Designing a minibinder for a C1q domain-containing protein from Nocardia farcinica

A binder must cover greasy surface without stranding the polar groups it buries alongside. This site, on a C1q domain-containing protein from Nocardia farcinica, poses both demands: its strands and loops mix aliphatic and aromatic side chains with glycines, hydroxyls, a histidine and an arginine. All structures and binding effects here are computed and would need experimental confirmation.

Target sequence: MSDTDPVRQPKNNAEWARRTERRIEQRENPTAQRIGPWVLSASSEGHLIGSHVDGGSAIILRKPASGENDPDAITDSALPSVTATRSAAQSISSSGALVMFDGVAHEIGEWTGGLTTFDTMRVPETGVYDVSATAWFSAGGAYLHAVVLVDGVTRVGGRLYDAQGATTLPVLAMGQLALNAGQAVGLFVVAAGTSRNVGAASVFTTPIPTSLSLSMTSRSE

Starting binder, 87 residues: SHRIERLRRAANRELDLLARRLAGSERLSGMVAAAADFVENLGGHPLGQYAFDQVLEDIADDASPDDAEAIQRVADAGREFFESANQ

Computed backbone of the complex, before any changes:
Amino acid sequence: MSDTDPVRQPKNNAEWARRTERRIEQRENPTAQRIGPWVLSASSEGHLIGSHVDGGSAIILRKPASGENDPDAITDSALPSVTATRSAAQSISSSGALVMFDGVAHEIGEWTGGLTTFDTMRVPETGVYDVSATAWFSAGGAYLHAVVLVDGVTRVGGRLYDAQGATTLPVLAMGQLALNAGQAVGLFVVAAGTSRNVGAASVFTTPIPTSLSLSMTSRSE
Amino acid sequence: SHRIERLRRAANRELDLLARRLAGSERLSGMVAAAADFVENLGGHPLGQYAFDQVLEDIADDASPDDAEAIQRVADAGREFFESANQ
């Protein structure tokens, strides 16, 4: 009978040894493991997959990001999010510029590579993100843009016309974007007419910095 | 970029004509001036056409229907310029 079939007996000690050795190897180095109605396996991308006998499957744990290792961490990874800020004044003209961020209010995932000054961030995981930007323009130029770029391409934007250019104004850009891991995200700003600064809105008792925020709302699939 | 410069001049000509039509409105004149800044400074920039199209929409939303043909001539000339400059 079969060596894995409970009714079949091995014929001799050598057959016993070979069966036992194969069973030990399978237990030590499984490619898949059944737990009741579930089968656990690794995907080709390195994720831990659960498959149910009734036909459903899902990623149970994603492969950890390279360079982000804490062996004591609980590994249900938080959804990635980041808020990059600009507090110092940055002069902006009708030629425009990426905002050079000088702060990070929070960071979940590897967006910034630990840089303290940067004009782009890298999306750490593929998924759907809420995107929100506020560009605080000082007095100056009259027609203002703030645009969120993904890999240099316009994805969400906002604009404001201030005919007099006399006061600090916010320009908002908001949307929801499907993004892929590794894509570069930045905030591009333009002021037509006399140049303006972007930075912290000093008209408030507690100044409010220019910011770009991304928060994942769902993982891909 | 003899062609690109010719297209820039054509866009600037239409913008000058539109500016004269809209000179009675400080708001509309300011938006036409912003559009002219974009032709001058954002040719070849990936966002130039986007910024230009947005200010033209704002002009069209605020302007009289009588100005629609003049606005469209600016839009067409600007599109030719930005498409050529971005290639």

Each round makes one or more swaps in the incumbent, the best binder so far.

Round 1. A51V enlarges an alanine in helix 3, whose contacts are unknown because the starting binder cannot be placed reliably. The variant is predicted to engage the target more tightly and becomes the incumbent. V51 meets target H145 and V190, suggesting that its branched side chain supplies a nonpolar foothold on the strands.

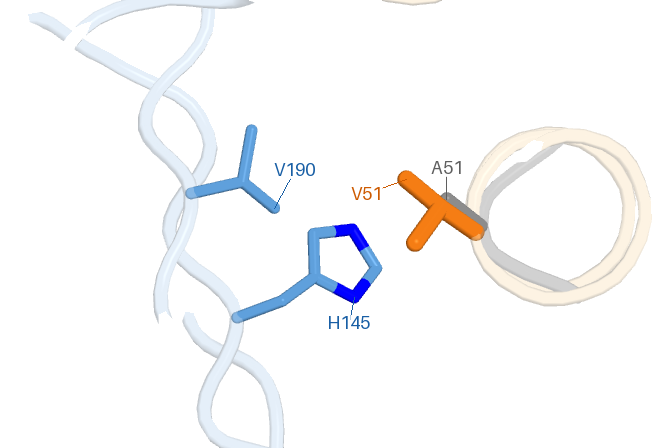
A51V beside target H145 and V190, with the old side chain gray, the new one orange and target residues blue. In every panel, a dashed line is a polar contact in that particular model; the text goes by what most predictions agree on, which may be fewer bonds.

Round 2. E26D+L47A shortens a helix 2 glutamate grazing target Y161 and a helix 3 leucine touching target L149, T154 and F188. Predicted affinity improves greatly, and both swaps are kept. D26 still grazes Y161, while A47 retains only F188. Binder F38 and L42 reach target V190, and binder N41 hydrogen-bonds to target S94, though binder D58 loses its packing against target R159. Less bulk at 47 may let the binder settle differently, but neither swap is tested alone.

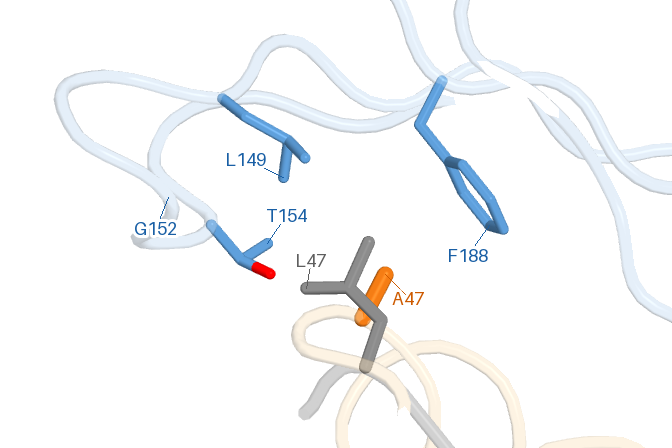
L47A with target L149, G152, T154 and F188.

Round 3. R27E+A34R alters two helix 2 residues, which rest against target Y161 and Y143 respectively. The pair sharply weakens computed affinity and is dropped. E27 only brushes Y161, and R34 adds target A192, while binder F38 loses target Y143 and binder V51 loses target V190. Crowding at 34, lost packing at 27, or both could be responsible.

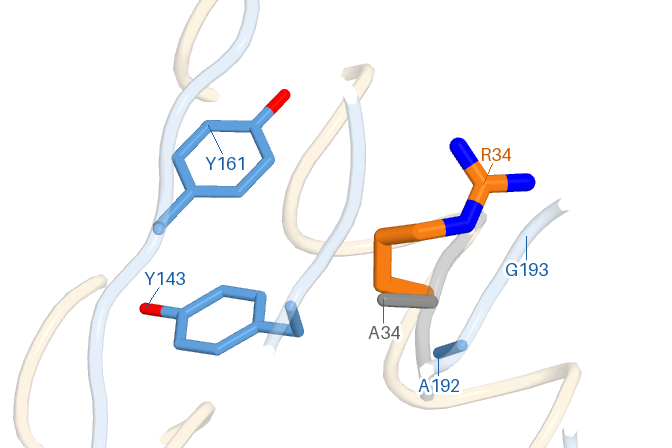
A34R with target Y143, Y161, A192 and G193.

Round 4. M31F replaces a helix 2 methionine lying against target Y143 and Y161. Compared with the incumbent, the variant shows a predicted loss of affinity and is set aside. F31 touches both tyrosines, but binder R27 loses Y161, and binder L42 and V51 lose target V190. A rigid ring probably fits less easily than flexible methionine.

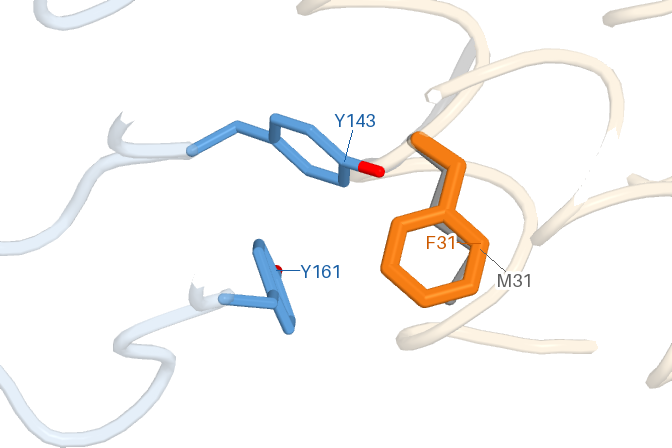
M31F with target Y143 and Y161.

Round 5. M31L+Y50L changes the same methionine and a helix 3 tyrosine covering target V147, T154 and G157. When the pair is introduced, modelled binding weakens greatly, so the incumbent stays. L31 keeps both target tyrosines, and binder Q54 gains a backbone hydrogen bond with target Y143, but L50 misses G157. A flat ring may cover glycine better, although M31L could also contribute.

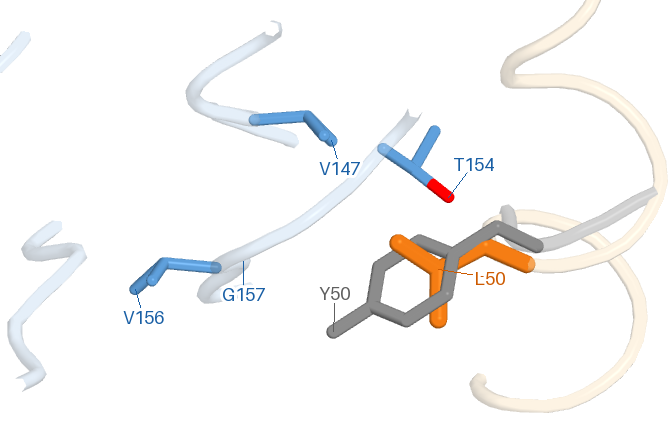
Y50L with target V147, T154, V156 and G157.

Round 6. D37S+Q54V replaces a helix 2 aspartate that touches target A192 and hydrogen-bonds to the target G193 backbone, and a helix 3 glutamine that touches and hydrogen-bonds to target R159. With this pair, predicted binding comes out stronger, and both swaps carry forward. S37 preserves the aspartate's contacts without its charge. V54 gives up the hydrogen bond but lies against R159 and target H145, while binder L42 and V51 lose target V190. Both swaps plausibly lower the cost of shedding water, so credit remains undivided.

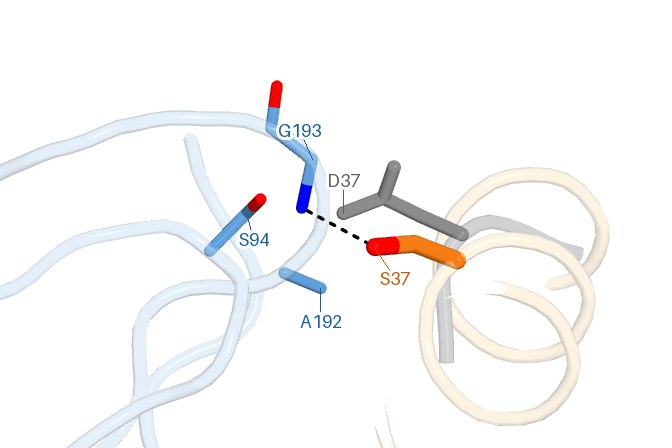
D37S with target S94, A192 and G193.

Round 7. L42F+D58E changes a loop leucine touching target S95 and a helix 3 aspartate that rests against and hydrogen-bonds to target Y143 while forming a salt bridge with target R159. The variant is predicted to engage the target far less tightly and is discarded. It has no reliable placement. Glutamate keeps the charge but may overreach its partners, or the ring at 42 may disturb the loop.

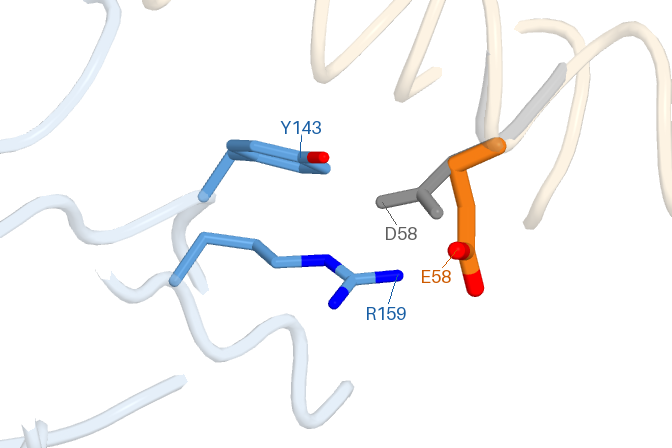
D58E laid onto the incumbent's pose, with target Y143 and R159.

Round 8. A47F enlarges the helix 3 alanine adjoining target F188. Computed affinity is greatly diminished, and alanine stays. F47 adds target L149, but binder F38, H45 and P46 lose target Y143, F188 and G152 respectively. The ring seems to prop the surfaces apart, consistent with round 2.

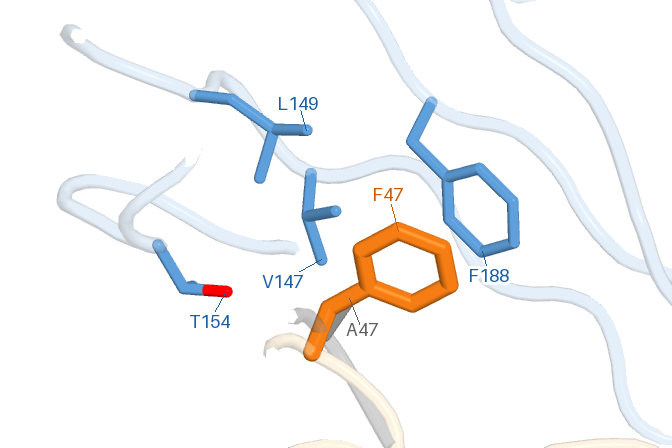
A47F with target V147, L149, T154 and F188.

Round 9. S37H replaces the helix 2 serine that touches target A192 and hydrogen-bonds to the target G193 backbone. The swap leaves predicted affinity about as it is and is not adopted. H37 bonds instead to the backbones of target S94 and A191, touching S94 and A192. Binder N41 gains a backbone hydrogen bond with target S95 and binder L42 regains target V190, while binder F38 loses target Y143. These exchanges apparently balance.

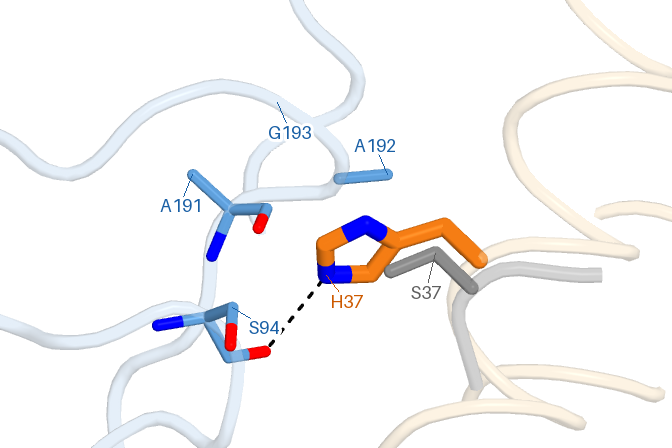
S37H with target S94, A191, A192 and G193.

Round 10. Y50R+D58N changes two helix 3 residues: the tyrosine over target V147, T154 and G157, and the aspartate bonded to target Y143 and R159. Against the incumbent, the variant shows a large predicted loss of affinity and is dropped. Its position on the target becomes uncertain. Arginine would bring charge to a largely nonpolar patch, and asparagine cannot form a salt bridge; either could be costly.

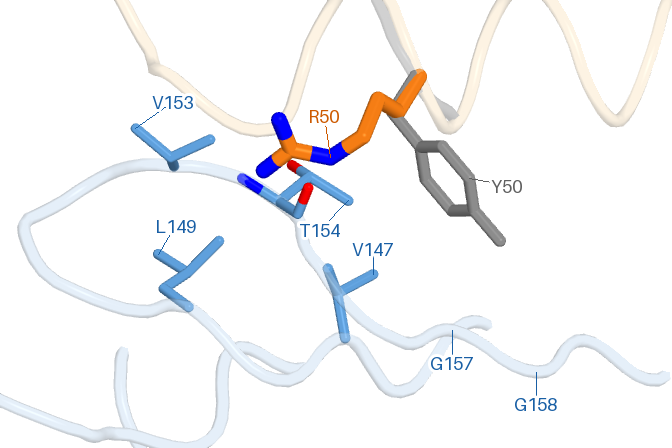
Y50R laid onto the incumbent's pose, with target V147, L149, T154 and G157.

Round 11. A34I enlarges the helix 2 alanine facing target Y143. Once it is introduced, modelled binding is much weakened, so alanine remains. I34 adds target A142 and A192, but binder S37 loses both A192 and its bond to target G193, and binder F38 loses Y143. The extra bulk probably displaces the helix.

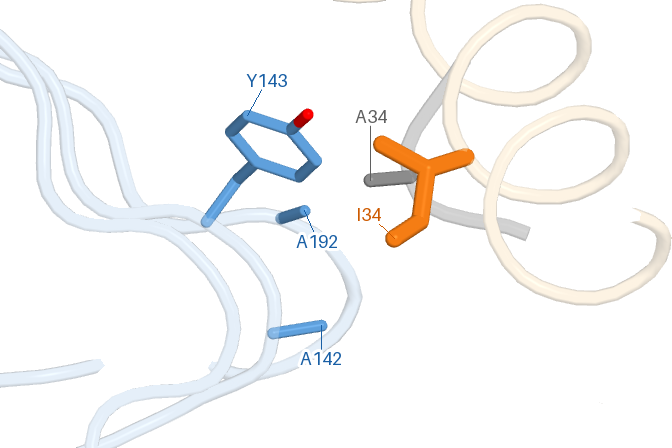
A34I with target A142, Y143 and A192.

Round 12. L42Y replaces the loop leucine beside target S95. With tyrosine, computed binding comes out weaker, and the incumbent stands. Y42 finds no lasting partner, and binder P46 loses target G152. Binder F38 gains target S94, and binder N41 and H45 gain S95, suggesting a local rearrangement that fails to compensate.

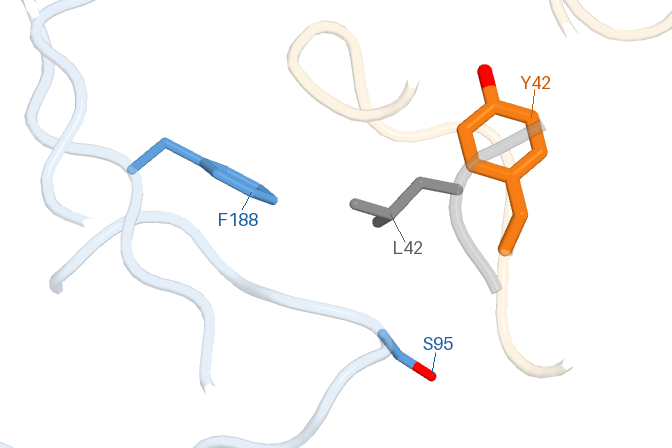
L42Y with target S95 and F188.

Round 13. A34K puts lysine in place of the helix 2 alanine against target Y143. This binder is predicted to engage the target far less tightly and is discarded. K34 touches Y143 and target A192, and no contacts disappear to explain the drop. Since uncharged isoleucine also fares poorly, size is the likelier common cause.

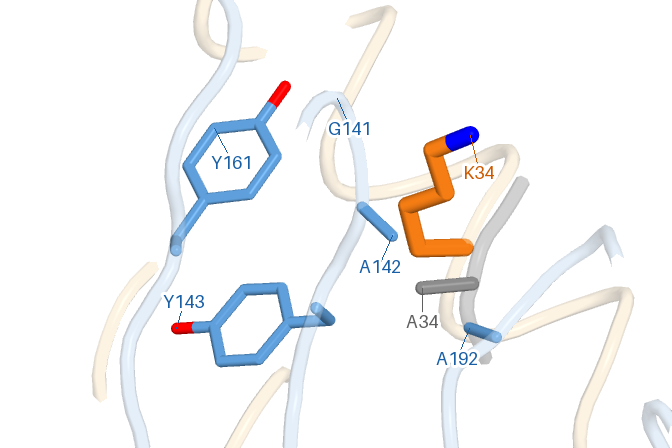
A34K with target A142, Y143, Y161 and A192.

Round 14. S37T+V51L enlarges the helix 2 serine contacting target A192 and G193 and the helix 3 valine touching target H145. Predicted affinity falls steeply, and neither swap is kept. T37 retains A192 but loses the G193 hydrogen bond. L51 adds target V190, while binder F38 loses target Y143. The missing bond or crowding at 51 might account for the decline.

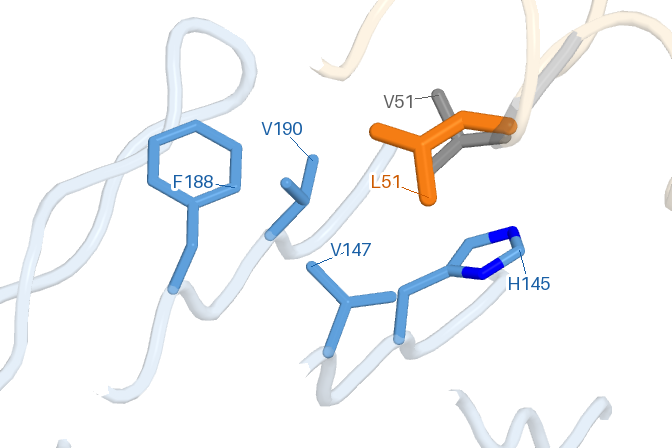
V51L with target H145, V147, F188 and V190.

Round 15. N41F+D58W replaces a helix 2 asparagine touching target S94 and the helix 3 aspartate bonded to target Y143 and R159. The pair greatly weakens computed affinity and is set aside. No dependable binding arrangement emerges. Both swaps put bulky rings beside polar partners, and tryptophan forfeits the salt bridge, but their effects cannot be separated.

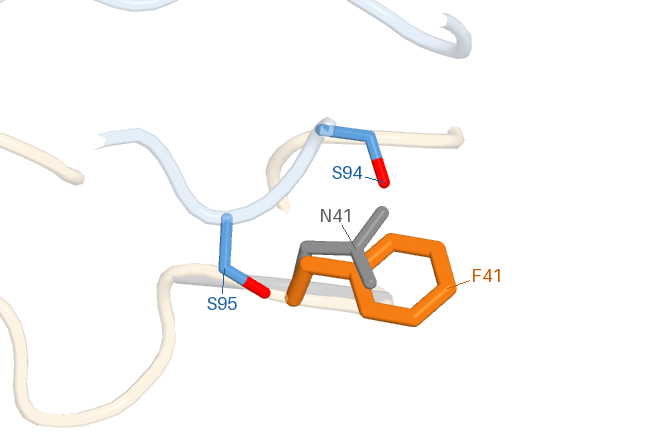
N41F laid onto the incumbent's pose, with target S94 and S95.

Round 16. R27Y+D58P changes the helix 2 arginine against target Y161 and, again, the aspartate bonded to target Y143 and R159. Relative to the incumbent, the variant shows a severe predicted loss of affinity and is dropped. It cannot be placed with confidence. Proline removes the carboxylate and may distort helix 3, while the tyrosine's share is unknown.

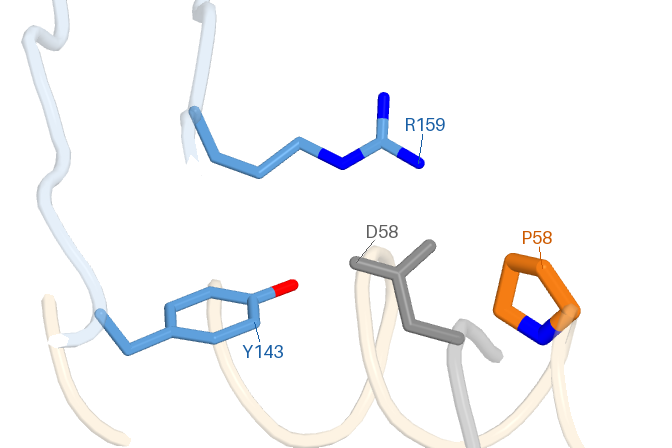
D58P laid onto the incumbent's pose, with target Y143 and R159.

Round 17. P46S replaces a loop proline resting against target G152. When serine is introduced, modelled binding is essentially unchanged, and proline stays. S46 hydrogen-bonds to the G152 backbone, apparently an even trade for the ring's packing.

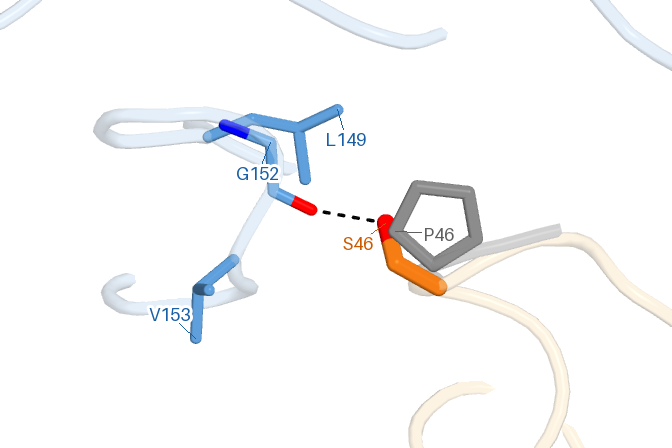
P46S with target L149, G152 and V153.

Round 18. F38H replaces a helix 2 phenylalanine touching target Y143, H145, V190 and A192. With histidine, predicted binding comes out stronger, making this the incumbent. H38 gives up Y143, keeps V190 and A192, and hydrogen-bonds to H145. Its imidazole probably suits this mixed patch by covering nonpolar surface while satisfying a polar partner.

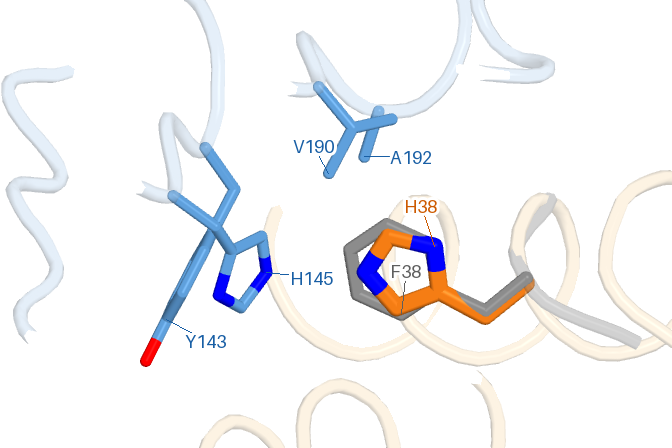
F38H with target Y143, H145, V190 and A192.

The best design overall carries E26D+D37S+F38H+L47A+A51V+Q54V. It has a confidently modelled interface and is predicted to bind far better than the start.

Final binder: SHRIERLRRAANRELDLLARRLAGSDRLSGMVAAAASHVENLGGHPAGQYVFDVVLEDIADDASPDDAEAIQRVADAGREFFESANQ

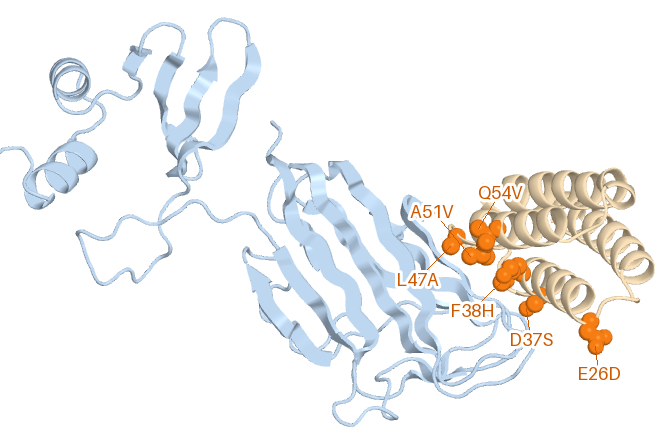
The final complex, with the target pale blue, the binder pale orange and side chains that differ from the start as orange spheres.

The predictions favor closely fitted side chains from helices 2 and 3. On helix 2, they favor flexible M31 against target Y143 and Y161, small A34 against Y143, serine or histidine at 37 to bond with target backbone, and H38 to pair with target H145. Binder R27 and N41 add contacts with target Y161 and S94. In the loop, leucine is preferred to tyrosine at 42, while 46 accepts proline or serine.

On helix 3, they favor small A47 beside target F188 and compact valines at 51 and 54 against H145, with binder V55 meeting Y143. Binder Y50 over target V147, T154 and G157, and binder D58 bonded to Y143 and R159, look worth preserving, although each is changed only alongside another swap. Above all, the predictions discourage bulk at 34 and 47, and to a lesser degree phenylalanine at 31: a larger side chain can gain contacts of its own while costing its neighbors theirs.